# Side-chain changes in a nanobody modelled against an RteC family protein

The target is an RteC family protein from Bacteroidales, possibly a single domain of it.

Target sequence: MHLIDETIELIKTEVRIVNLRIKYPEQFQQHANKLFLSPLHLADKTSLINIMEIVSGLFLSKRIIYQNEKPVHLTDLGKAFEWLFNIKLGDYHQKYMDVIKRKPAKLTEFLNELANLTRKEHENKGYR

Starting nanobody, numbered sequentially rather than by an antibody scheme: EVQLVESGGGLVQAGGSLRLSCVASGITLGDDMLAWYRQPPGNERDWVATIEGDGPYYADSVKGRFTVSRDNAKNTLYLQMNSLEPEDTATYYCWDYYEDIWGQGTLVTVSS

Predicted structure:
């Protein structure tokens, strides 16, 4: 008798939890979203075209691959960066073309900035 | 040898339709990222449409008028062009991202 009663109470508890999820989906949604969200954000005034410049370079490099070792498609690469920084890039193929069509002085402006920062730190640390 | 060969271009009246084909040889297109580009006379090559895993994508100038698709049984990429305008006059090229190769192009001329 006691084992049956305990089993009934466990079932009632499970039904209650399911009903709470149905009745209050936003609260449960919020906890699930925390498990899947990146903690990273872009600093204020960071231009999204700079991120798209990086995405474009990685896409062209063919170094980012799926498990079957094929290079990733542009949209999957763009979505990964949107997740990583909690941003929206929009139409990835059009934004890629917006990068590629830039004048040479701007074409790799952010990538060059990152390269210069790395070289500067090497020099600041006294390496040759 | 890996090749892409476009066909189906020609002269068409404004408001008309054409279907372009891009047949691949030496590779299996499969789920490759494939694109159509076009080069108007005297201008640079410009993006038209792309097909990849999660669906087709279009330049704003062709949305609603053009449809890209593939037939893996025929190893062929298609571009269905409807409601053609004189501004669509160009040589149309297909492009394979994985192999980084272009076809030779097919000329589309849209007359008013």
């Amino acid at each position: 008798m006691h084992l049956i009663d305990e089993t009934i109470e466990l079932i009632k508890t499970e039904v209650r939890i399911v009903n709470l999820r149905i009745k209050y989906p936003e609260q449960f949604q919020q906890h699930a979203n925390k498990l899947f969200l990146s903690p990273l954000h872009l600093a204020d005034k960071t231009s999204l075209i700079n991120i798209m410049e990086i995405v474009s370079g990685l896409f062209l490099s063919k170094r980012i691959i799926y498990q079957n070792e094929k290079p990733v498609h542009l949209t999957d690469l763009g979505k990964a960066f949107e997740w990583l920084f909690n941003i929206k890039l929009g139409d990835y193929h059009q934004k890629y073309m917006d990068v590629i069509k830039r004048k040479p002085a701007k074409l790799t402006e952010f990538l060059n900035e990152l390269a210069n920062l790395t070289r500067k730190e090497h020099e600041n640390k006294g390496y040759r | 040898e890996v090749q892409l060969v476009e066909s189906g271009g020609g002269l068409v009246q404004a408001g008309g339709s054409l279907r372009l084909s891009c047949v691949a040889s030496g590779i299996t297109l499969g789920d490759d990222m494939l694109a159509w580009y076009r080069q108007p006379p005297g201008n640079e090559r410009d993006w038209v449409a792309t097909i990849e895993g999660d669906g087709p994508y279009y330049a704003d100038s062709v949305k609603g008028r053009f449809t890209v698709s593939r037939d893996n049984a025929k190893n062929t990429l298609y571009l269905q062009m409807n409601s053609l305008e004189p501004e669509d006059t160009a040589t149309y090229y297909c492009w394979d991202y994985y192999e980084d190769i272009w076809g030779q192009g097919t000329l589309v001329t849209v007359s008013s």

Nothing here is measured in the laboratory: all structures and all effects on binding are computed predictions.

## Asp32→Arg

Asp32→Arg, in CDR1, is expected to reduce affinity relative to the starting design. The aspartate only grazes target His73, and the arginine finds no stable partner. Binder Tyr98 also loses its hydrogen bond and packing with His73, which suggests that the cost is indirect.

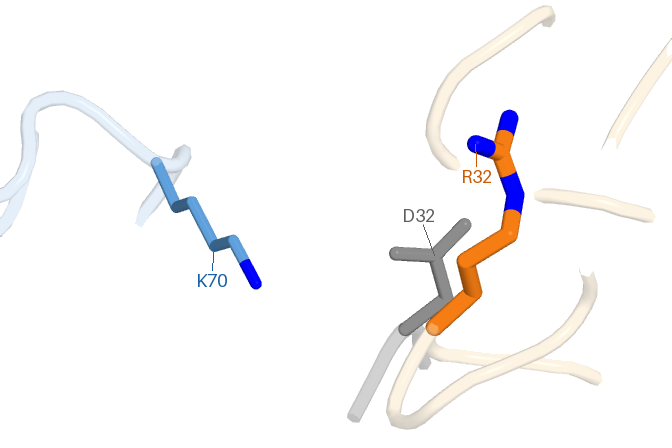
Asp32→Arg near target Lys70, with the old side chain in gray, the new one in orange and target residues in blue. These views use one predicted model apiece and draw its polar contacts as dashes; the text follows the consensus of the predictions, so the two can differ.

## Glu52→Asp + Tyr57→Asn

This pair of CDR2 changes is expected to reduce affinity sharply. Glu52 lies against target His73 and Thr75 and hydrogen-bonds to Thr75 and His93, while Tyr57 rests on Thr75 and His93. The candidate cannot be placed reliably on the target. Both replacements are shorter and may fall short of these partners, but their effects cannot be separated.

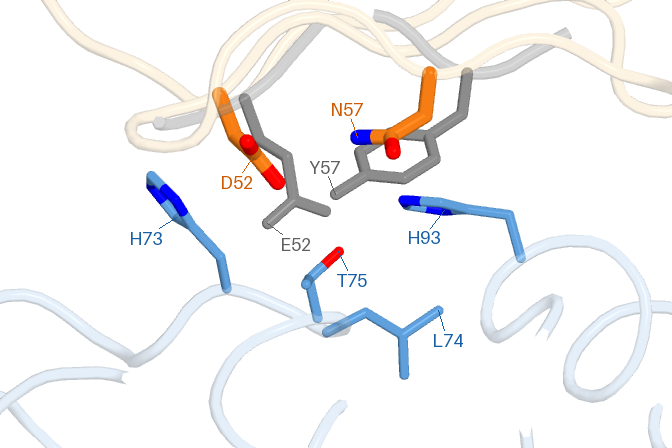
Glu52→Asp + Tyr57→Asn with target His73, Thr75 and His93.

## Met33→Asn + Tyr97→Phe

A reduction in affinity is expected from Met33→Asn in CDR1 together with Tyr97→Phe in CDR3. Met33 contacts target Phe59 and His93. Tyr97 lies against target Phe59, Lys62 and Pro71 and hydrogen-bonds to the Phe59 backbone. The candidate's binding mode is uncertain, and the loss could come from the shorter, polar asparagine, the missing tyrosine hydroxyl, or both.

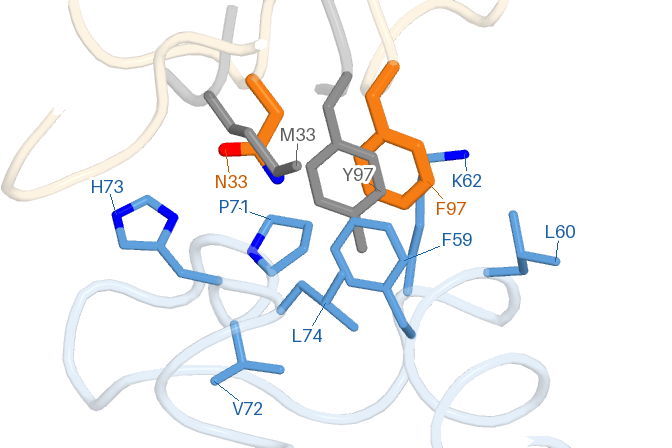
Met33→Asn + Tyr97→Phe with target Phe59, Lys62, Pro71 and His73.

## Glu52→Leu

Glu52→Leu alone is expected to reduce affinity greatly. No dependable complex emerges. Leucine offers nonpolar surface but cannot make the glutamate's hydrogen bonds to target Thr75 and His93. With the earlier aspartate candidate, this suggests that the site needs both a polar tip and enough reach.

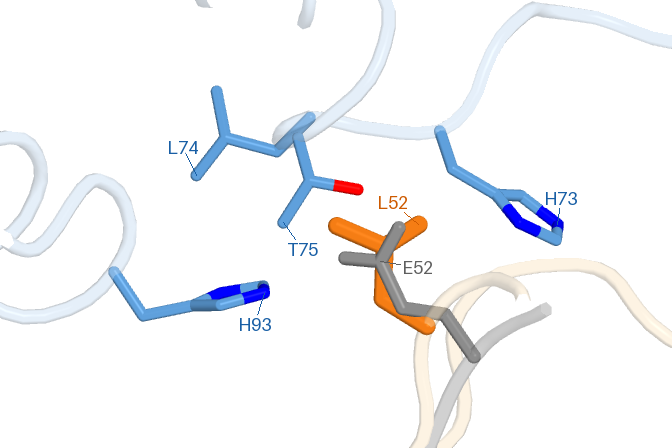
Glu52→Leu, overlaid on the earlier design's pose, with target His73, Thr75 and His93.

## Asp100→Trp

With Asp100→Trp in CDR3, affinity is expected to fall steeply. The aspartate makes only marginal contact with target Lys62, and the candidate has no well-defined position on the target. So slight a contact does not explain the loss, although a bulky indole could disturb the loop.

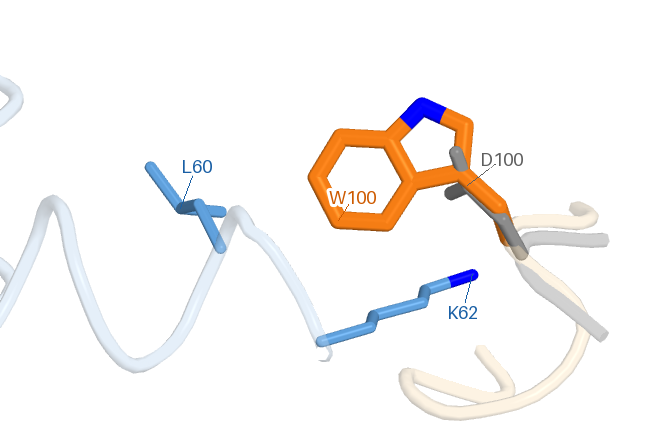
Asp100→Trp beside target Leu60 and Lys62.

## Met33→Phe + Tyr97→His

Combining Met33→Phe with Tyr97→His is expected to reduce affinity substantially. The modelled placement is unreliable. A rigid ring may fit poorly where methionine meets target Phe59 and His93, and histidine may be too short to reach the Phe59 backbone as tyrosine does. Either change could be responsible.

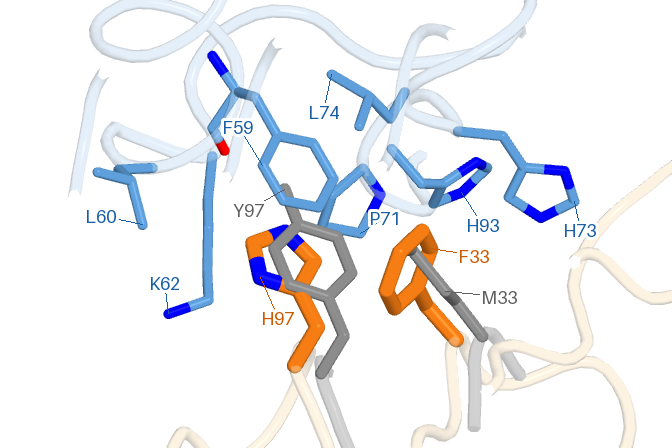
Met33→Phe + Tyr97→His with target Phe59, Lys62, Pro71 and His93.

## Thr50→Val

Thr50→Val, in CDR2, is expected to enhance affinity. Both side chains sit against target His93, and the binder's framework Trp47 gains a hydrogen bond to target Gln94. Valine keeps the shape of threonine while replacing its hydroxyl with a methyl group. That hydroxyl has no hydrogen-bond partner on the target, so a nonpolar group is plausibly easier to bury here. This candidate becomes the best design so far, and Val50 is carried forward.

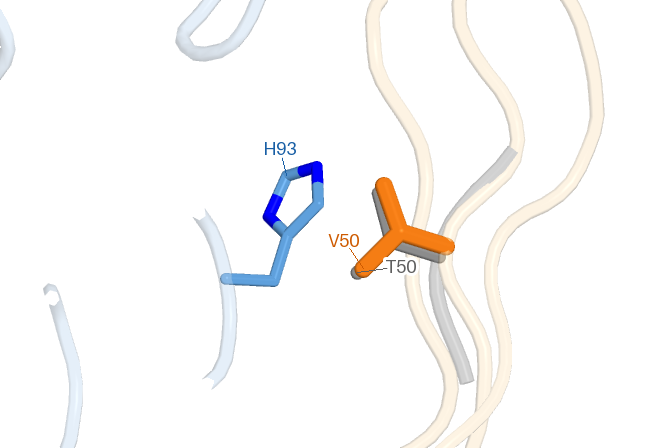
Thr50→Val next to target His93.

## Gly53→Tyr + Tyr57→Arg

Against the Val50 design, Gly53→Tyr + Tyr57→Arg is expected to reduce affinity severely. Gly53, in CDR2, hydrogen-bonds through its backbone to target His73, and Tyr57 covers target Thr75 and His93. The model does not settle on a trustworthy arrangement. Tyrosine may crowd the loop at position 53, or a flexible, charged arginine may be a poor substitute for the ring at 57.

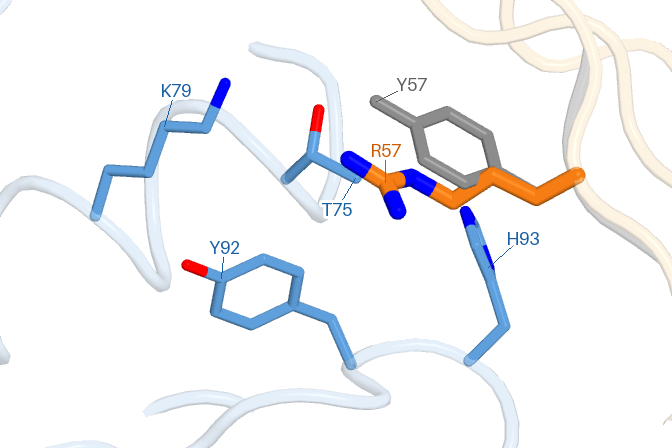
Tyr57→Arg, overlaid on the earlier design's pose, with target Thr75, Lys79, Tyr92 and His93.

## Tyr97→Arg

A large drop in affinity is expected for Tyr97→Arg. Besides its contacts with target Phe59, Lys62 and Pro71 and its bond to the Phe59 backbone, Tyr97 now makes a backbone hydrogen bond to Lys62. The arginine candidate cannot be positioned with confidence. Removing the aromatic ring and bringing a positive charge near Lys62 are both plausible causes.

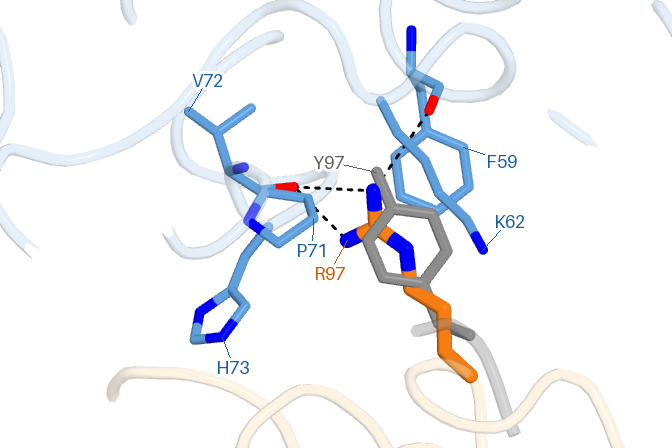
Tyr97→Arg with target Phe59, Lys62 and Pro71.

## Gly53→Val + Asp54→Ser

Together, these CDR2 changes are expected to enhance affinity. Val53 keeps the backbone hydrogen bond to target His73 and adds side-chain contact with it, which glycine cannot supply. Ser54 gives up the aspartate's salt bridge to target Lys79 and only brushes Thr75. The added packing may outweigh an exposed ion pair, and serine also removes a negative charge that lay near target Asp76 in the starting design. Neither change is tested alone, so both are carried forward, with Val50, as the best design so far.

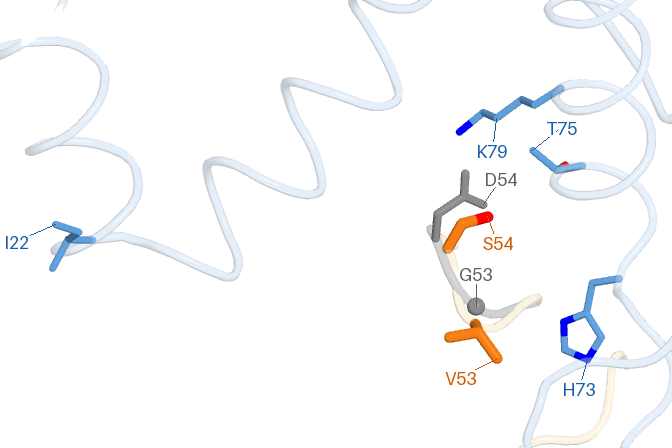
Gly53→Val + Asp54→Ser with target His73, Thr75 and Lys79.

## Asp32→Phe

On this updated design, Asp32→Phe is expected to reduce affinity markedly. The predicted complex is poorly defined. Asp32 still has only a glancing contact with target His73, so its direct contacts do not account for the result.

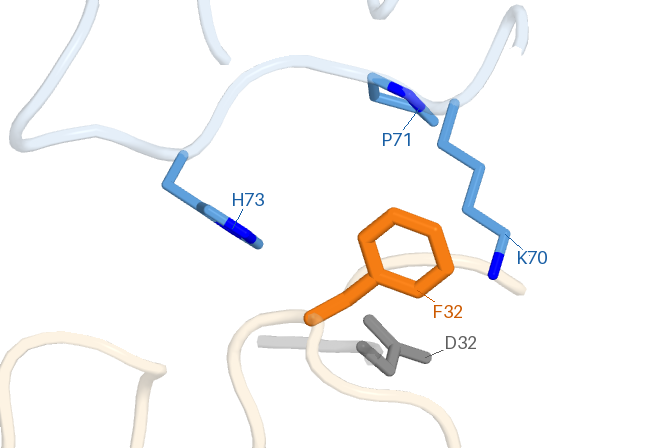
Asp32→Phe near target Lys70, Pro71 and His73.

## Asp32→Thr + Tyr98→Thr

Affinity is expected to decline greatly with Asp32→Thr + Tyr98→Thr. Tyr98, in CDR3, lies along target Lys70, Pro71 and His73 and hydrogen-bonds to His73. No credible binding mode is found for the candidate. Threonine is probably too small to span that target loop, but other changes at position 32 are unfavorable on their own, so Tyr98→Thr cannot be singled out.

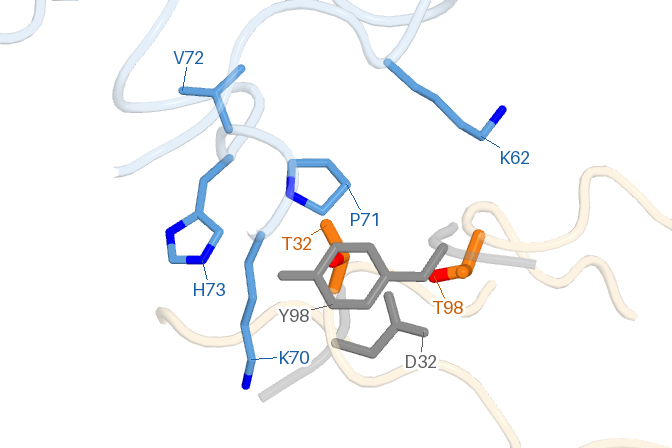
Asp32→Thr + Tyr98→Thr with target Lys70, Pro71 and His73.

## Tyr97→Leu

Tyr97→Leu is expected to reduce affinity. Leucine retains contact with target Phe59 and the backbone hydrogen bond to Lys62, but loses the bond to the Phe59 backbone and the packing against Lys62 and Pro71. Nearby, binder Trp95 loses contact with target Phe59, and binder Tyr98 no longer stacks against target His73. A new salt bridge from binder Asp32 to target Lys70 does not compensate. Across the replacements tried, position 97 appears to need tyrosine's combination of ring and hydroxyl.

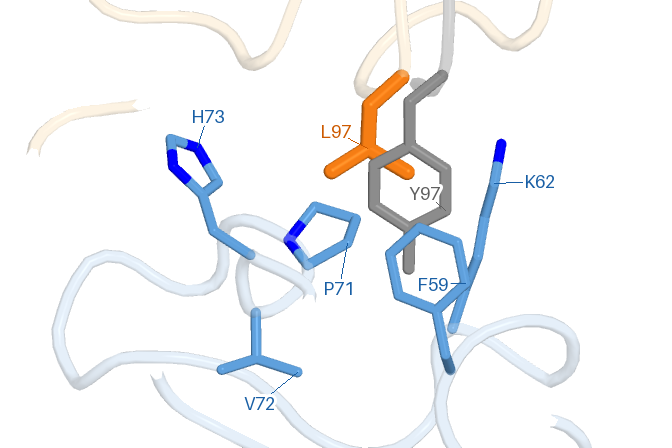
Tyr97→Leu with target Phe59, Lys62, Pro71 and His73.

## Asp32→Tyr

For Asp32→Tyr, the expectation is a steep reduction in affinity. The candidate's placement is uncertain, and the aspartate's faint contact with target His73 again offers no explanation. Since arginine and both aromatic replacements fare poorly, Asp32 may help shape the binder's loops, or the site may lack room for a large side chain.

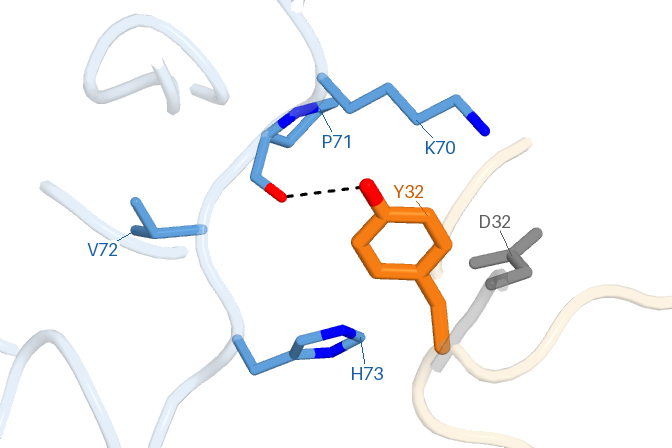
Asp32→Tyr near target Lys70, Pro71 and His73.

## Met33→Ile

Met33→Ile is expected to reduce affinity by a wide margin. In the best design so far, Met33 touches target Phe59, His73 and His93, and its backbone hydrogen-bonds to His73. Isoleucine keeps the Phe59 and His73 contacts but loses His93 and the backbone bond.

The effect spreads along the binder: Trp47 and Tyr98 lose their hydrogen bonds to target Gln94 and His73, respectively, and Trp95 parts from target Phe59. Binder Ser54 does gain a hydrogen bond to target Thr75. Hydrophobicity alone seems insufficient at position 33, and a need for a long, flexible, unbranched chain would also fit the asparagine and phenylalanine candidates.

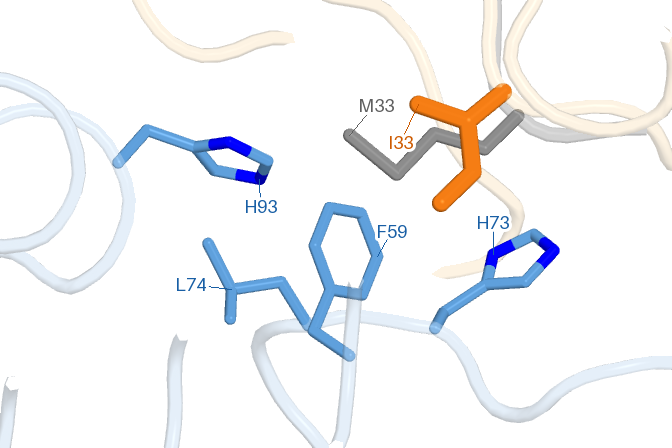
Met33→Ile with target Phe59, His73, Leu74 and His93.

## Tyr57→Trp

An enhancement in affinity is expected from Tyr57→Trp. Tryptophan preserves the contacts with target Thr75 and His93 and extends to Asp91 and Tyr92, so the broader ring probably helps by covering more of this surface. Binder Ser54 also gains a hydrogen bond to target Thr75, though the same bond does not rescue the Ile33 candidate. Trp57 joins Val50, Val53 and Ser54 in the best design so far.

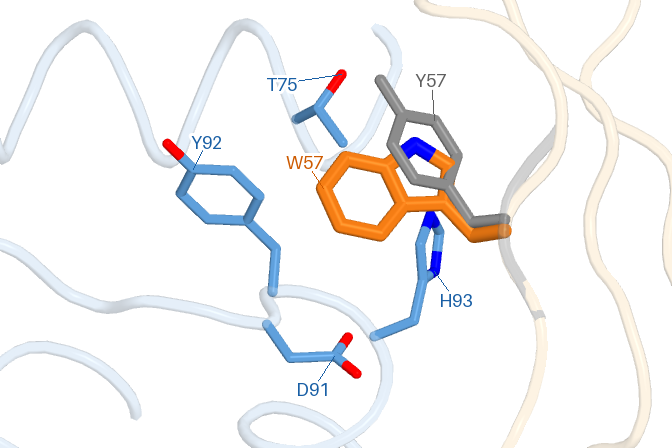
Tyr57→Trp with target Thr75, Asp91, Tyr92 and His93.

## Trp57→Ser

Trp57→Ser is expected to reduce affinity drastically. The model yields no reliable complex, and serine is far too small to cover target Thr75, Asp91, Tyr92 and His93 as the indole does. A preference for a large aromatic face would explain this result and agrees with the paired changes that place asparagine or arginine here. Trp57 is retained.

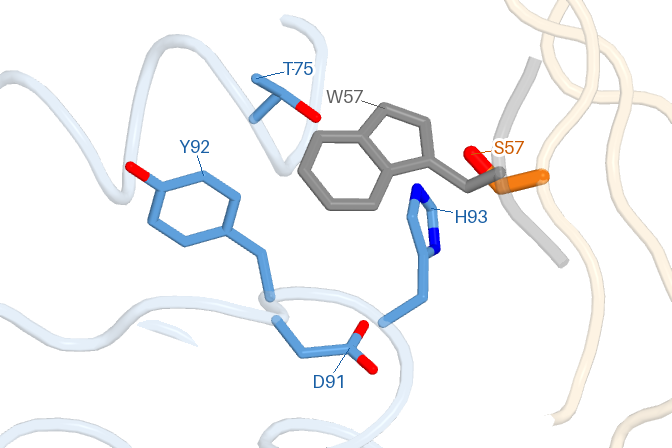
Trp57→Ser with target Thr75, Asp91, Tyr92 and His93.

## The resulting design

The best design overall carries Thr50→Val + Gly53→Val + Asp54→Ser + Tyr57→Trp, all in CDR2. It is expected to enhance affinity greatly over the starting nanobody, although its interface is predicted with only moderate confidence.

Final sequence: EVQLVESGGGLVQAGGSLRLSCVASGITLGDDMLAWYRQPPGNERDWVAVIEVSGPWYADSVKGRFTVSRDNAKNTLYLQMNSLEPEDTATYYCWDYYEDIWGQGTLVTVSS

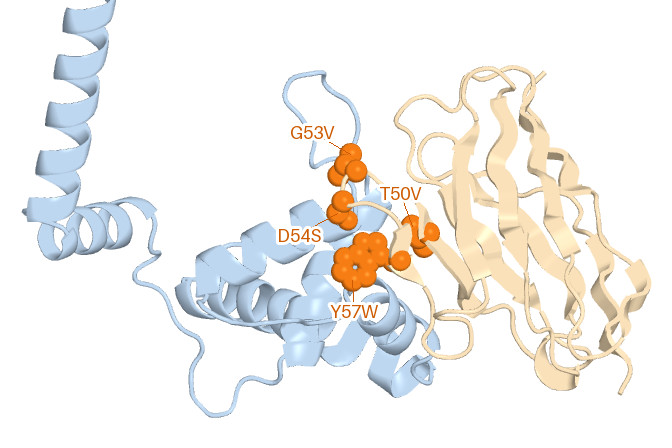
The whole final complex, with the target in pale blue, the binder in pale orange and side chains that differ from the start as orange spheres.

## What the predictions favor for this target

The modelled interface centers on target Phe59, His73, Thr75 and His93. In CDR2, the predictions favor a small nonpolar residue at 50 against His93, a glutamate at 52 that can hydrogen-bond to Thr75 and His93, and a broad aromatic at 57, with tryptophan the best tried. Val53 against His73 and Ser54 beside Thr75 are supported as a pair, even at the cost of the salt bridge to target Lys79.

In the other loops, they favor a flexible methionine at 33 and a tyrosine at 97 that both covers Phe59 and bonds to its backbone. Binder Tyr98 also appears worth keeping along target Lys70, Pro71 and His73, though it is changed only in a pair. The framework contributes through Trp47 against target His93, Gln94 and Met97, and through a salt bridge from Asp46 to target Lys101; neither position is varied.

The predictions argue against a leucine at 52, a branched chain at 33, and replacing the aromatic rings at 57 or 97 with small or charged groups. They also disfavor bulky replacements for binder Asp32 and Asp100, showing that a position with little target contact is not necessarily free to change.